Scientist: The target is the type III-A CRISPR-associated protein Csm2 from Haliscomenobacteraceae: MAYQRQKRGQNEHIQVPDFQKTWIQEGIKGDAITFAEKLGEKLAQERFTTSQIRNFYGELKRIQLKGIASHKSAFHLLRPKLAYAAKRAEKSGGRGANRFKDEIFKAHQAVNIDENGFEDRFQNFCDLCEAILAFHKASGGKD

The starting binder is this nanobody: QVQLQESGGGLVQPGGSLRLSCAASGTPKILLRRGWYRQAPGKERELVASINLLGDTKYAESVEGRFTISRDNVKNTLYLQMNSLKPEDTAMYYCRDEVDKSWGQGTQVTVSS

This is the structural model for those sequences.
């Protein structure tokens, strides 16, 4: 095989790095930003829209504004709310809502809300979610 | 480590304007959250304004409508446009990278007649 024709514009497989709980436990680093970028791109490819998970983001912002220390029950409730939203979004035929849910569940668990240091871990969780959403929008994700 | 350098402070009369700049280096090309804080003599450092990756802004009540936070991601620079300055705005102004928890050295703003 002395020659291979180079293809421009061929679909490339989007490879999302594995989630690492240390991003939540210890702090957002450059590899977390790469994860958020690739996940955001993958979600757009899988037709995830921010309107499908809008209640989740709205609830998260509410907890941030009011303070996590007095709203731990609202944080716990993010999981069933996200699961329900993802289930409803399946009716739109896209796989992105379940992918988003599965990744967010890993990050949510890593917050470990009942242990000392939870406020910093919650902020890291919020920063990661915002990065994913920003990259999803940048990749052509619909509201 | 993020390194932050403020500039643009100075002496200005009440009602005047200043634009503060905070140049960042050593920072990843993606900036998550940044803020401006100020500390008057004998007071605690307080948040003045912040901006997140999505462009959402937050202002202290005392500066809302007068100050505007913005950023230039290409230059990796954070700005604070300060209009209608009052003597009460006199303070050392610091920028902070909220993710890295890094502080700049500060720039003095003095508003006096």

Which site are we discussing?

Colleague: A mostly helical surface of Csm2, including nonpolar Ile33, Leu65, Leu133, Ala134 and Phe135 and charged Glu37, Lys61, Asp120, Asp127 and Glu130. Numbering is sequential along each chain, without an antibody scheme. Every structure and effect on binding here is computed, not measured. Each step edits the best design so far, the incumbent.

Scientist: After Leu54Ile in CDR2, does the nanobody bind more or less avidly?

Colleague: Less avidly, by prediction. The side chain's branch moves closer to the backbone, but neither design docks reliably, so contacts offer no explanation.

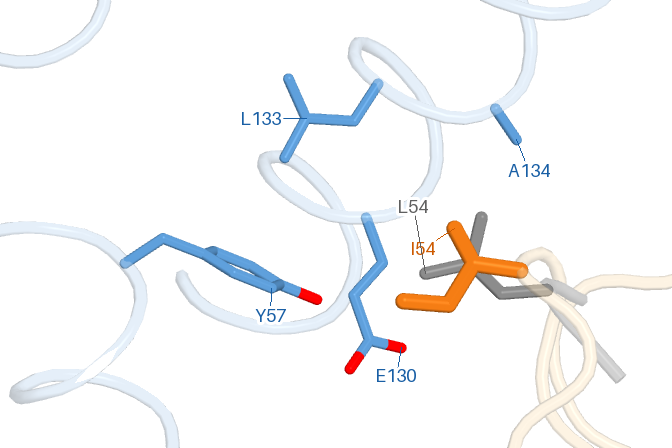
Leu54Ile is shown with the old side chain gray, the new one orange, and target Tyr57, Glu130, Leu133 and Ala134 blue. Each close-up shows one of several predicted models, with close polar atoms joined by dashes; a bond that most other predictions lack is treated as absent in the text.

Scientist: A variant with Arg33Ser, Asn52His and Leu54Asn binds about as well as the incumbent. True or false?

Colleague: False; it is predicted to bind worse. CDR1 loses a positive charge, while CDR2 gains an imidazole and loses a hydrophobic side chain. Its placement remains uncertain.

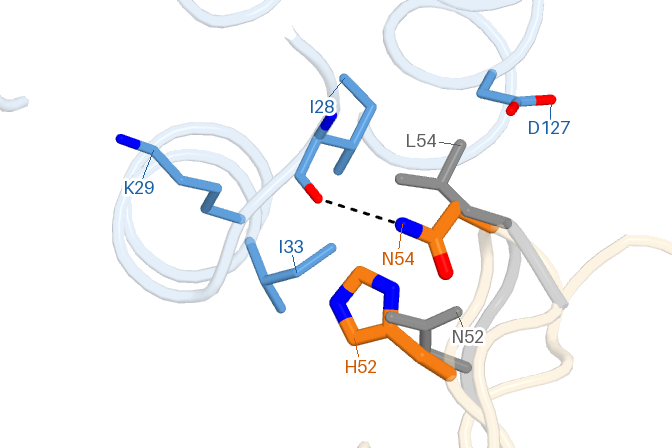
Leu54Asn and Asn52His appear near target Ile28, Lys29, Ile33 and Asp127, with the old binder overlaid on the new pose.

Scientist: Is it true that Leu32Asp, Arg33Tyr and Leu53Ile would favor binding?

Colleague: No, they are expected to disfavor it. CDR1 becomes more negative, which might suit an acidic site poorly, but there is no dependable pose to check.

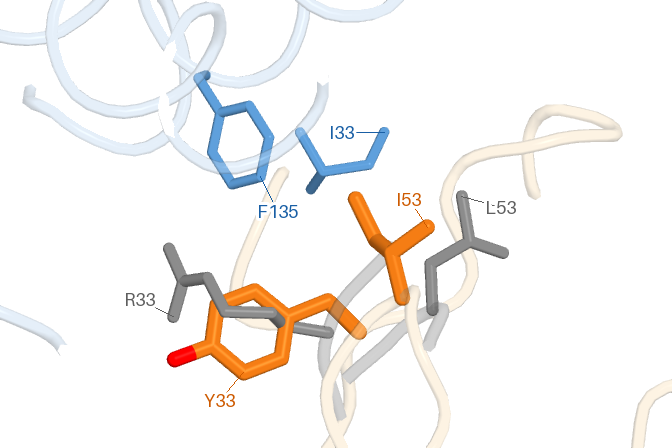
Leu53Ile and Arg33Tyr appear near target Ile33 and Phe135, with the old binder overlaid on the new pose.

Scientist: Would Arg33Asn, Leu53Met and Leu54Phe help or hurt?

Colleague: Hurt, computationally. Removing a CDR1 charge and reshaping two hydrophobic CDR2 residues leaves the docking unresolved, and no single edit can be blamed.

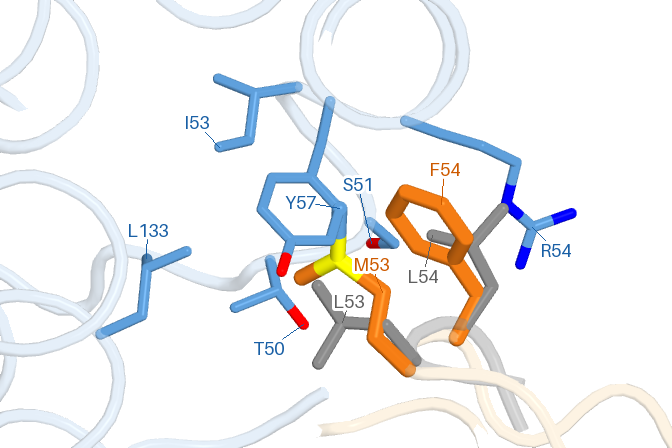
Leu54Phe and Leu53Met appear near target Arg54, Tyr57 and Leu133, with the old binder overlaid on the new pose.

Scientist: How would binding shift with Ile30Phe, Asn52Gln and Leu54Glu?

Colleague: It is predicted to weaken. These add a ring to CDR1 and a longer amide and an acid to CDR2, again without interpretable contacts.

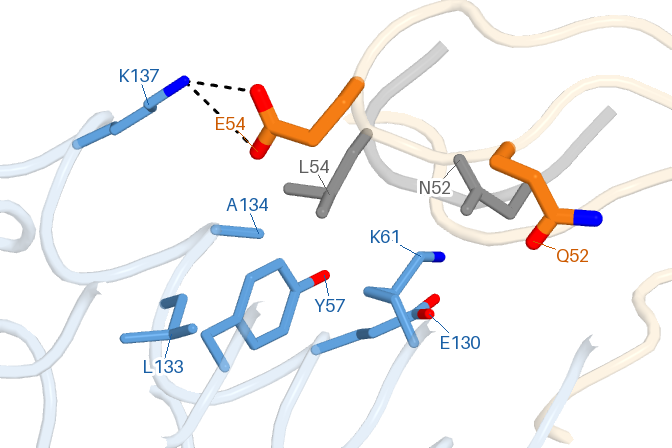
Leu54Glu and Asn52Gln are drawn with target Tyr57, Lys61, Glu130 and Lys137.

Scientist: Is the variant with Ile30Leu and Leu54Phe a tighter or looser binder?

Colleague: Looser, as modelled. Both positions stay hydrophobic, and the uncertain pose reveals no cause. The starting design is still the incumbent.

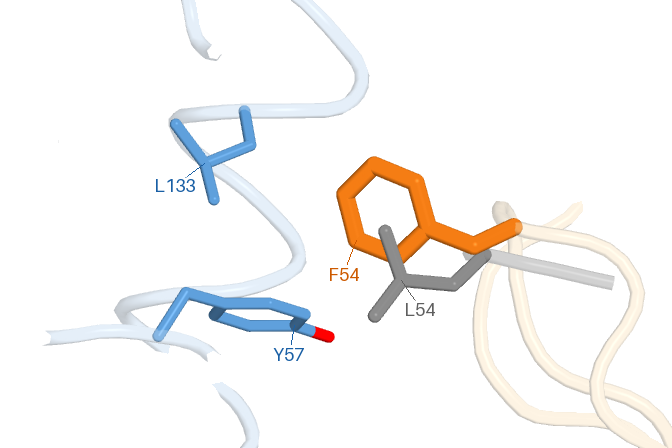
Leu54Phe appears near target Tyr57 and Leu133, with the old binder overlaid on the new pose.

Scientist: After Leu53Val alone, is binding more or less avid?

Colleague: Far more avid, by prediction, making this the incumbent. The nanobody now has a well-defined pose, with its Val53 against target Glu130 and Ala134. The shorter side chain may let CDR2 settle onto that helix.

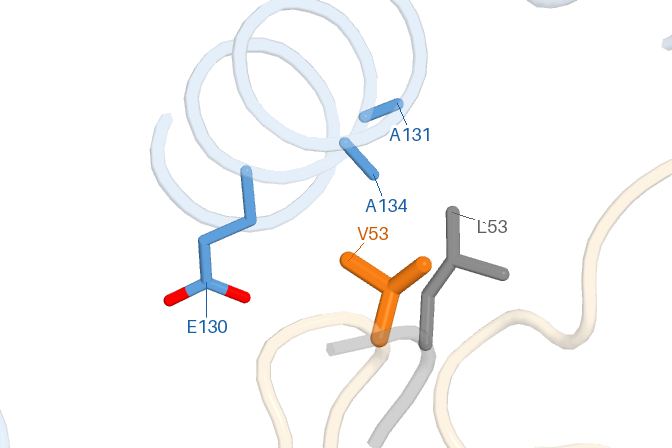
Leu53Val is shown beside target Glu130, Ala131 and Ala134.

Scientist: Asp56Phe leaves binding about equal to the incumbent's. True or false?

Colleague: False; computed binding is far worse. Asp56 in CDR2 forms a salt bridge with target Lys61, although it also lies near the like-charged target Glu130. Phenylalanine cannot keep that bridge, which may be why this variant has no reliable pose.

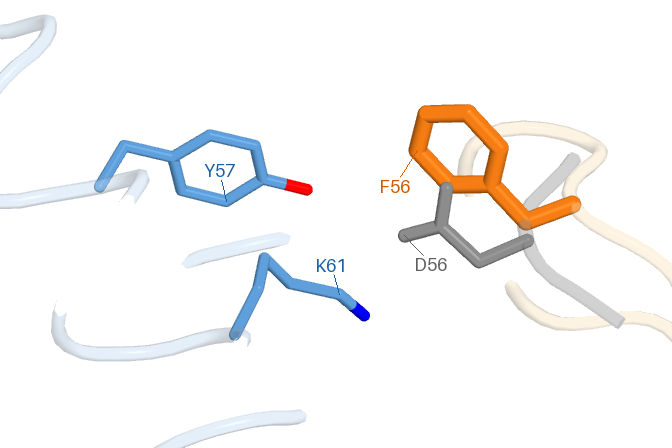
Asp56Phe is shown beside target Tyr57 and Lys61.

Scientist: True or false: Asn52Ser would favor binding.

Colleague: False; it is predicted to disfavor binding strongly. The binder's Asn52 hydrogen-bonds to target Glu130, and with serine the docking becomes uncertain. Perhaps the shorter side chain reaches poorly from this version of the loop.

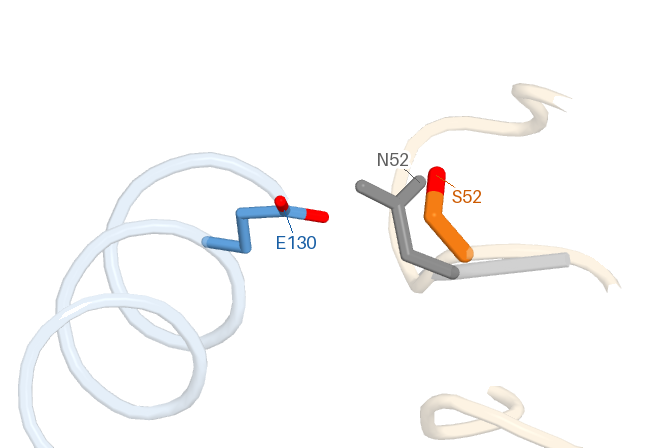
Asn52Ser is shown beside target Glu130.

Scientist: Would Asn52Ser, Val53Leu and Asp56Phe together help or hurt?

Colleague: Help, the prediction says, and all three carry forward, restoring the original Leu53. The binder's Ser52 takes over the hydrogen bond to target Glu130, and the backbones of its Leu53 and Leu54 add their own. Phe56 trades aspartate's salt bridge for packing against target Lys61, Gln64 and Leu65, and removes a negative charge near Glu130. The binder's Arg33 also gains packing against target Asp127.

So two edits that lose badly alone belong to a winning combination. The CDR2 positions seem to depend on one another, though this step cannot apportion the credit.

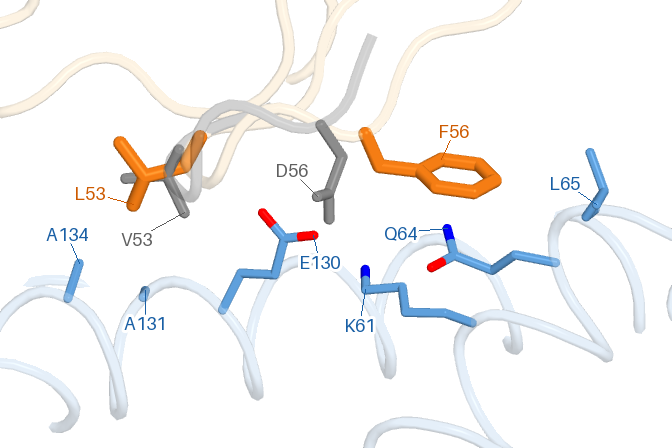
Asp56Phe and Val53Leu are drawn with target Lys61, Gln64, Leu65, Glu130 and Ala134.

Scientist: How would binding shift with Glu98Phe in CDR3?

Colleague: It is expected to weaken. Neither side chain touches the target consistently, so the contacts do not explain the loss.

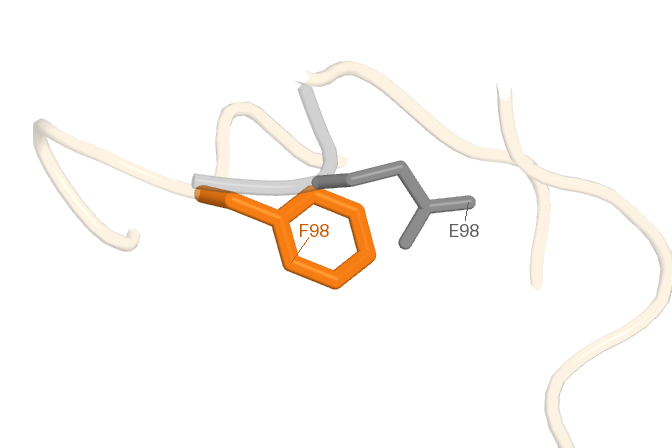
Glu98Phe is shown with no target residue close enough to draw.

Scientist: Do Arg33Lys, Leu53Phe and Leu54Thr make a tighter or looser binder?

Colleague: Much looser, as modelled. The incumbent's Arg33 forms a salt bridge with target Asp127, and both leucines rest against target Glu130 and Ala134. The variant has no trustworthy pose, possibly because both loops are disturbed at once.

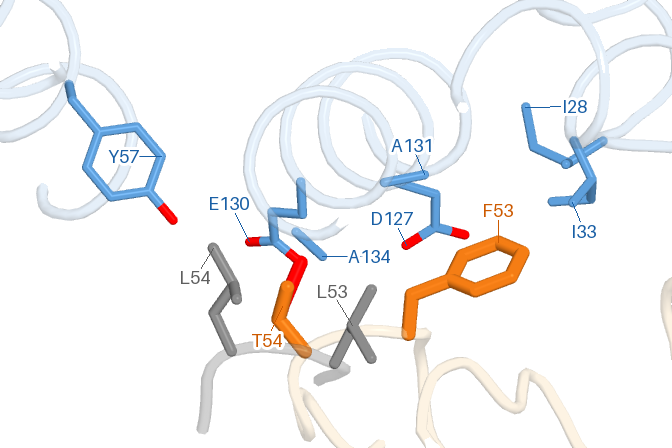
Leu53Phe and Leu54Thr are drawn with target Ile33, Asp127, Glu130 and Ala134.

Scientist: After Arg33Ser alone, does it bind more or less avidly?

Colleague: Far less avidly, by prediction. The binder's arginine lies against target Gln123 and Asp127 and pairs with the latter's charge. Serine has neither the reach nor the charge, which plausibly explains why the pose becomes doubtful.

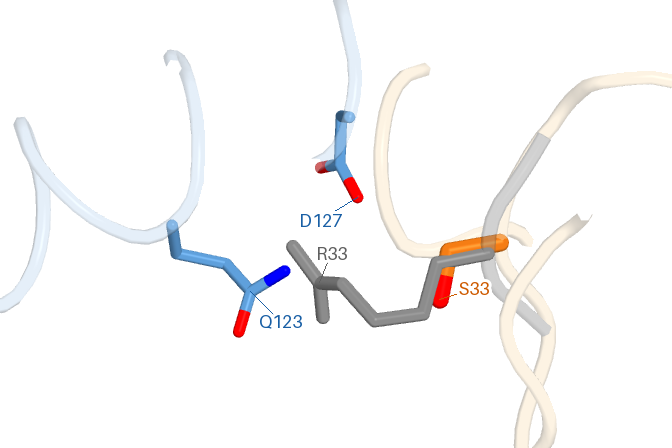
Arg33Ser appears near target Gln123 and Asp127, with the variant overlaid on the earlier design's pose.

Scientist: Suppose I claim the Ile30Ser variant and the incumbent bind about equally.

Colleague: The prediction disagrees; the variant binds worse. Ile30 in CDR1 packs against target Phe135, whereas serine finds no lasting contact. That aromatic ring seems to prefer a hydrophobic partner.

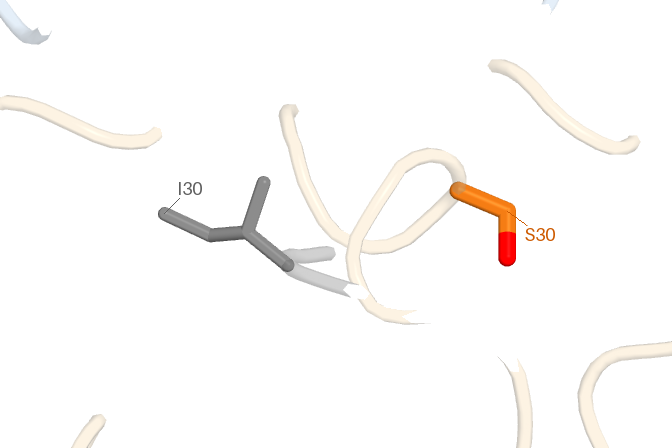
Ile30Ser appears with the old binder overlaid on the new pose and no target residue close enough to draw.

Scientist: Is it true that Arg33Gln would favor binding?

Colleague: No, computed binding falls sharply. Glutamine is longer than serine but also cannot form a salt bridge with target Asp127, and the docking is again unresolved. Polarity alone appears insufficient.

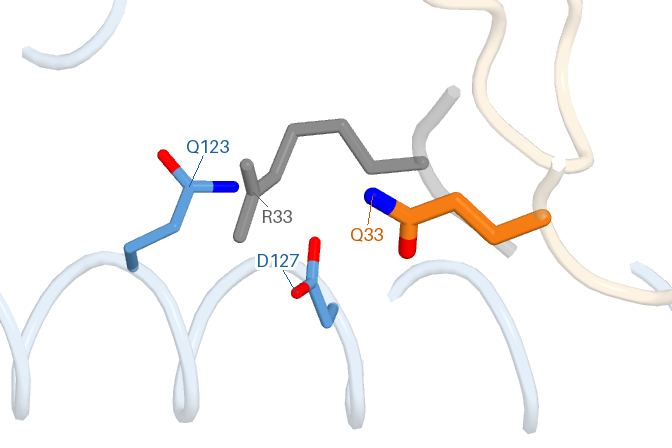
Arg33Gln is shown beside target Gln123 and Asp127.

Scientist: Would Arg34Leu with Leu54Phe help or hurt?

Colleague: Help greatly, by prediction, and this becomes the incumbent. The binder's Phe54 keeps leucine's backbone hydrogen bond and packing with target Glu130, but leans on target Leu133 instead of Ala134, offering the ring a larger nonpolar partner. Binder Lys58 gains a salt bridge with target Asp120, and binder Val99 meets target Lys29, while binder Leu53 leaves Ala134.

Binder position 34 makes no consistent contact before or after, yet it could act indirectly. Leu54Phe also features in two earlier losing steps, so the credit stays with the pair.

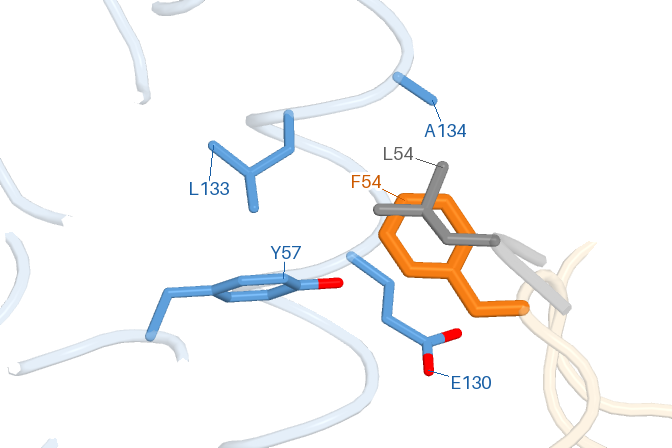
Leu54Phe is shown beside target Tyr57, Glu130, Leu133 and Ala134.

Scientist: How would binding shift with Ser52Ala and Leu53Met?

Colleague: It is predicted to weaken greatly. Lacking the hydroxyl, binder Ala52 only grazes target Glu130. Met53 keeps its backbone bond to that glutamate, but Phe54 loses its own. In CDR1, Leu32 and Arg33 lose packing against target Ile33 and Asp127, respectively. Binder Met53 and Ile30 gain contact with target Ala134, which apparently cannot compensate.

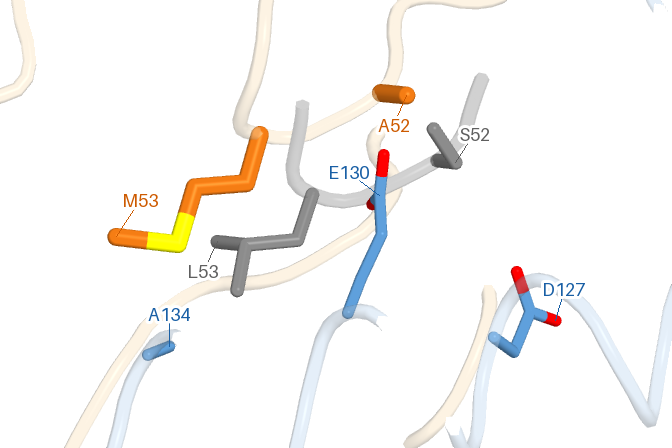
Leu53Met and Ser52Ala are drawn with target Asp127, Glu130 and Ala134.

Scientist: Is the variant with Ile30Pro, Arg33Lys and Leu53Lys tighter or looser?

Colleague: Far looser, as computed, with no convincing pose. The incumbent's Ile30 packs against target Ile33 and Phe135, its Arg33 pairs with Asp127, and its Leu53 backbone bonds to Glu130. Proline restricts the backbone and lysine lacks arginine's flat guanidinium group, but any of the three edits could be responsible.

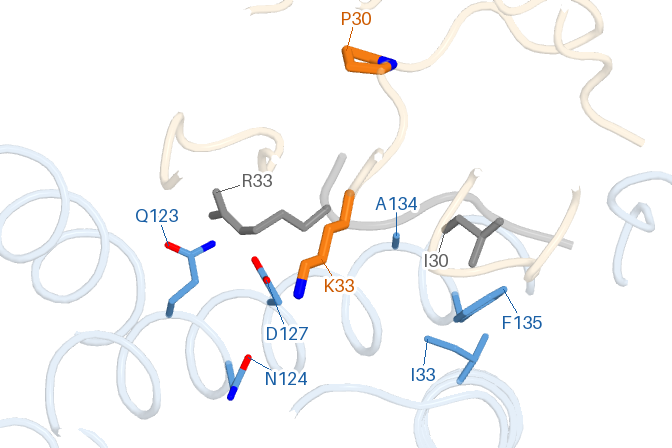
Arg33Lys and Ile30Pro are drawn with target Ile33, Gln123, Asp127 and Phe135.

Scientist: Which design is best overall?

Colleague: The one carrying Arg34Leu, Asn52Ser, Leu54Phe and Asp56Phe, with a confidently modelled interface and far better predicted binding than the start: QVQLQESGGGLVQPGGSLRLSCAASGTPKILLRLGWYRQAPGKERELVASISLFGFTKYAESVEGRFTISRDNVKNTLYLQMNSLKPEDTAMYYCRDEVDKSWGQGTQVTVSS

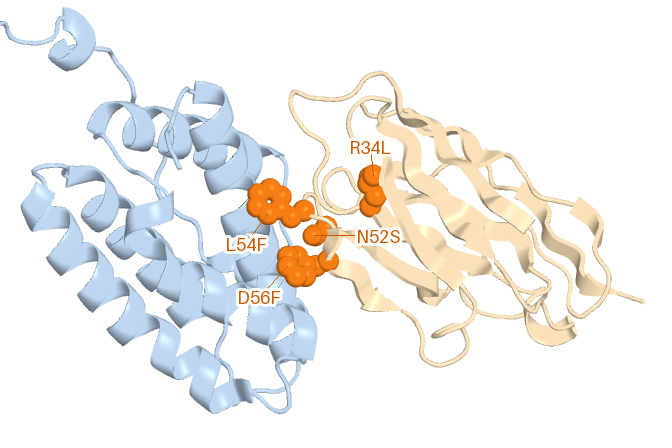
The final complex shows the target in pale blue and the binder in pale orange, with side chains that differ from the start as orange spheres.

Scientist: What does this target want from a binder?

Colleague: The predictions favor hydrogen-bond donors around target Glu130, supplied by the binder's Ser52 and its backbone at 53 and 54. They also favor arginine at binder position 33, facing target Asp127. Binder Lys29 and Lys58 pair with target Glu37 and Asp120, though no step tests them.

Around these, they favor hydrophobic packing: binder Ile30 and Leu32 on the target's Ile33, Ala131 and Phe135 patch, Phe54 on target Leu133, Phe56 along target Lys61, Gln64 and Leu65, and Val99 on target Ile28, Lys29 and Ile33.

On the binder, they argue against replacing Arg33, making position 30 small and polar, putting phenylalanine at 98 and, less certainly, removing the donor at 52. They favor Ser52, Leu53 and Phe56 as a set, so CDR2 edits are best judged alongside their neighbors.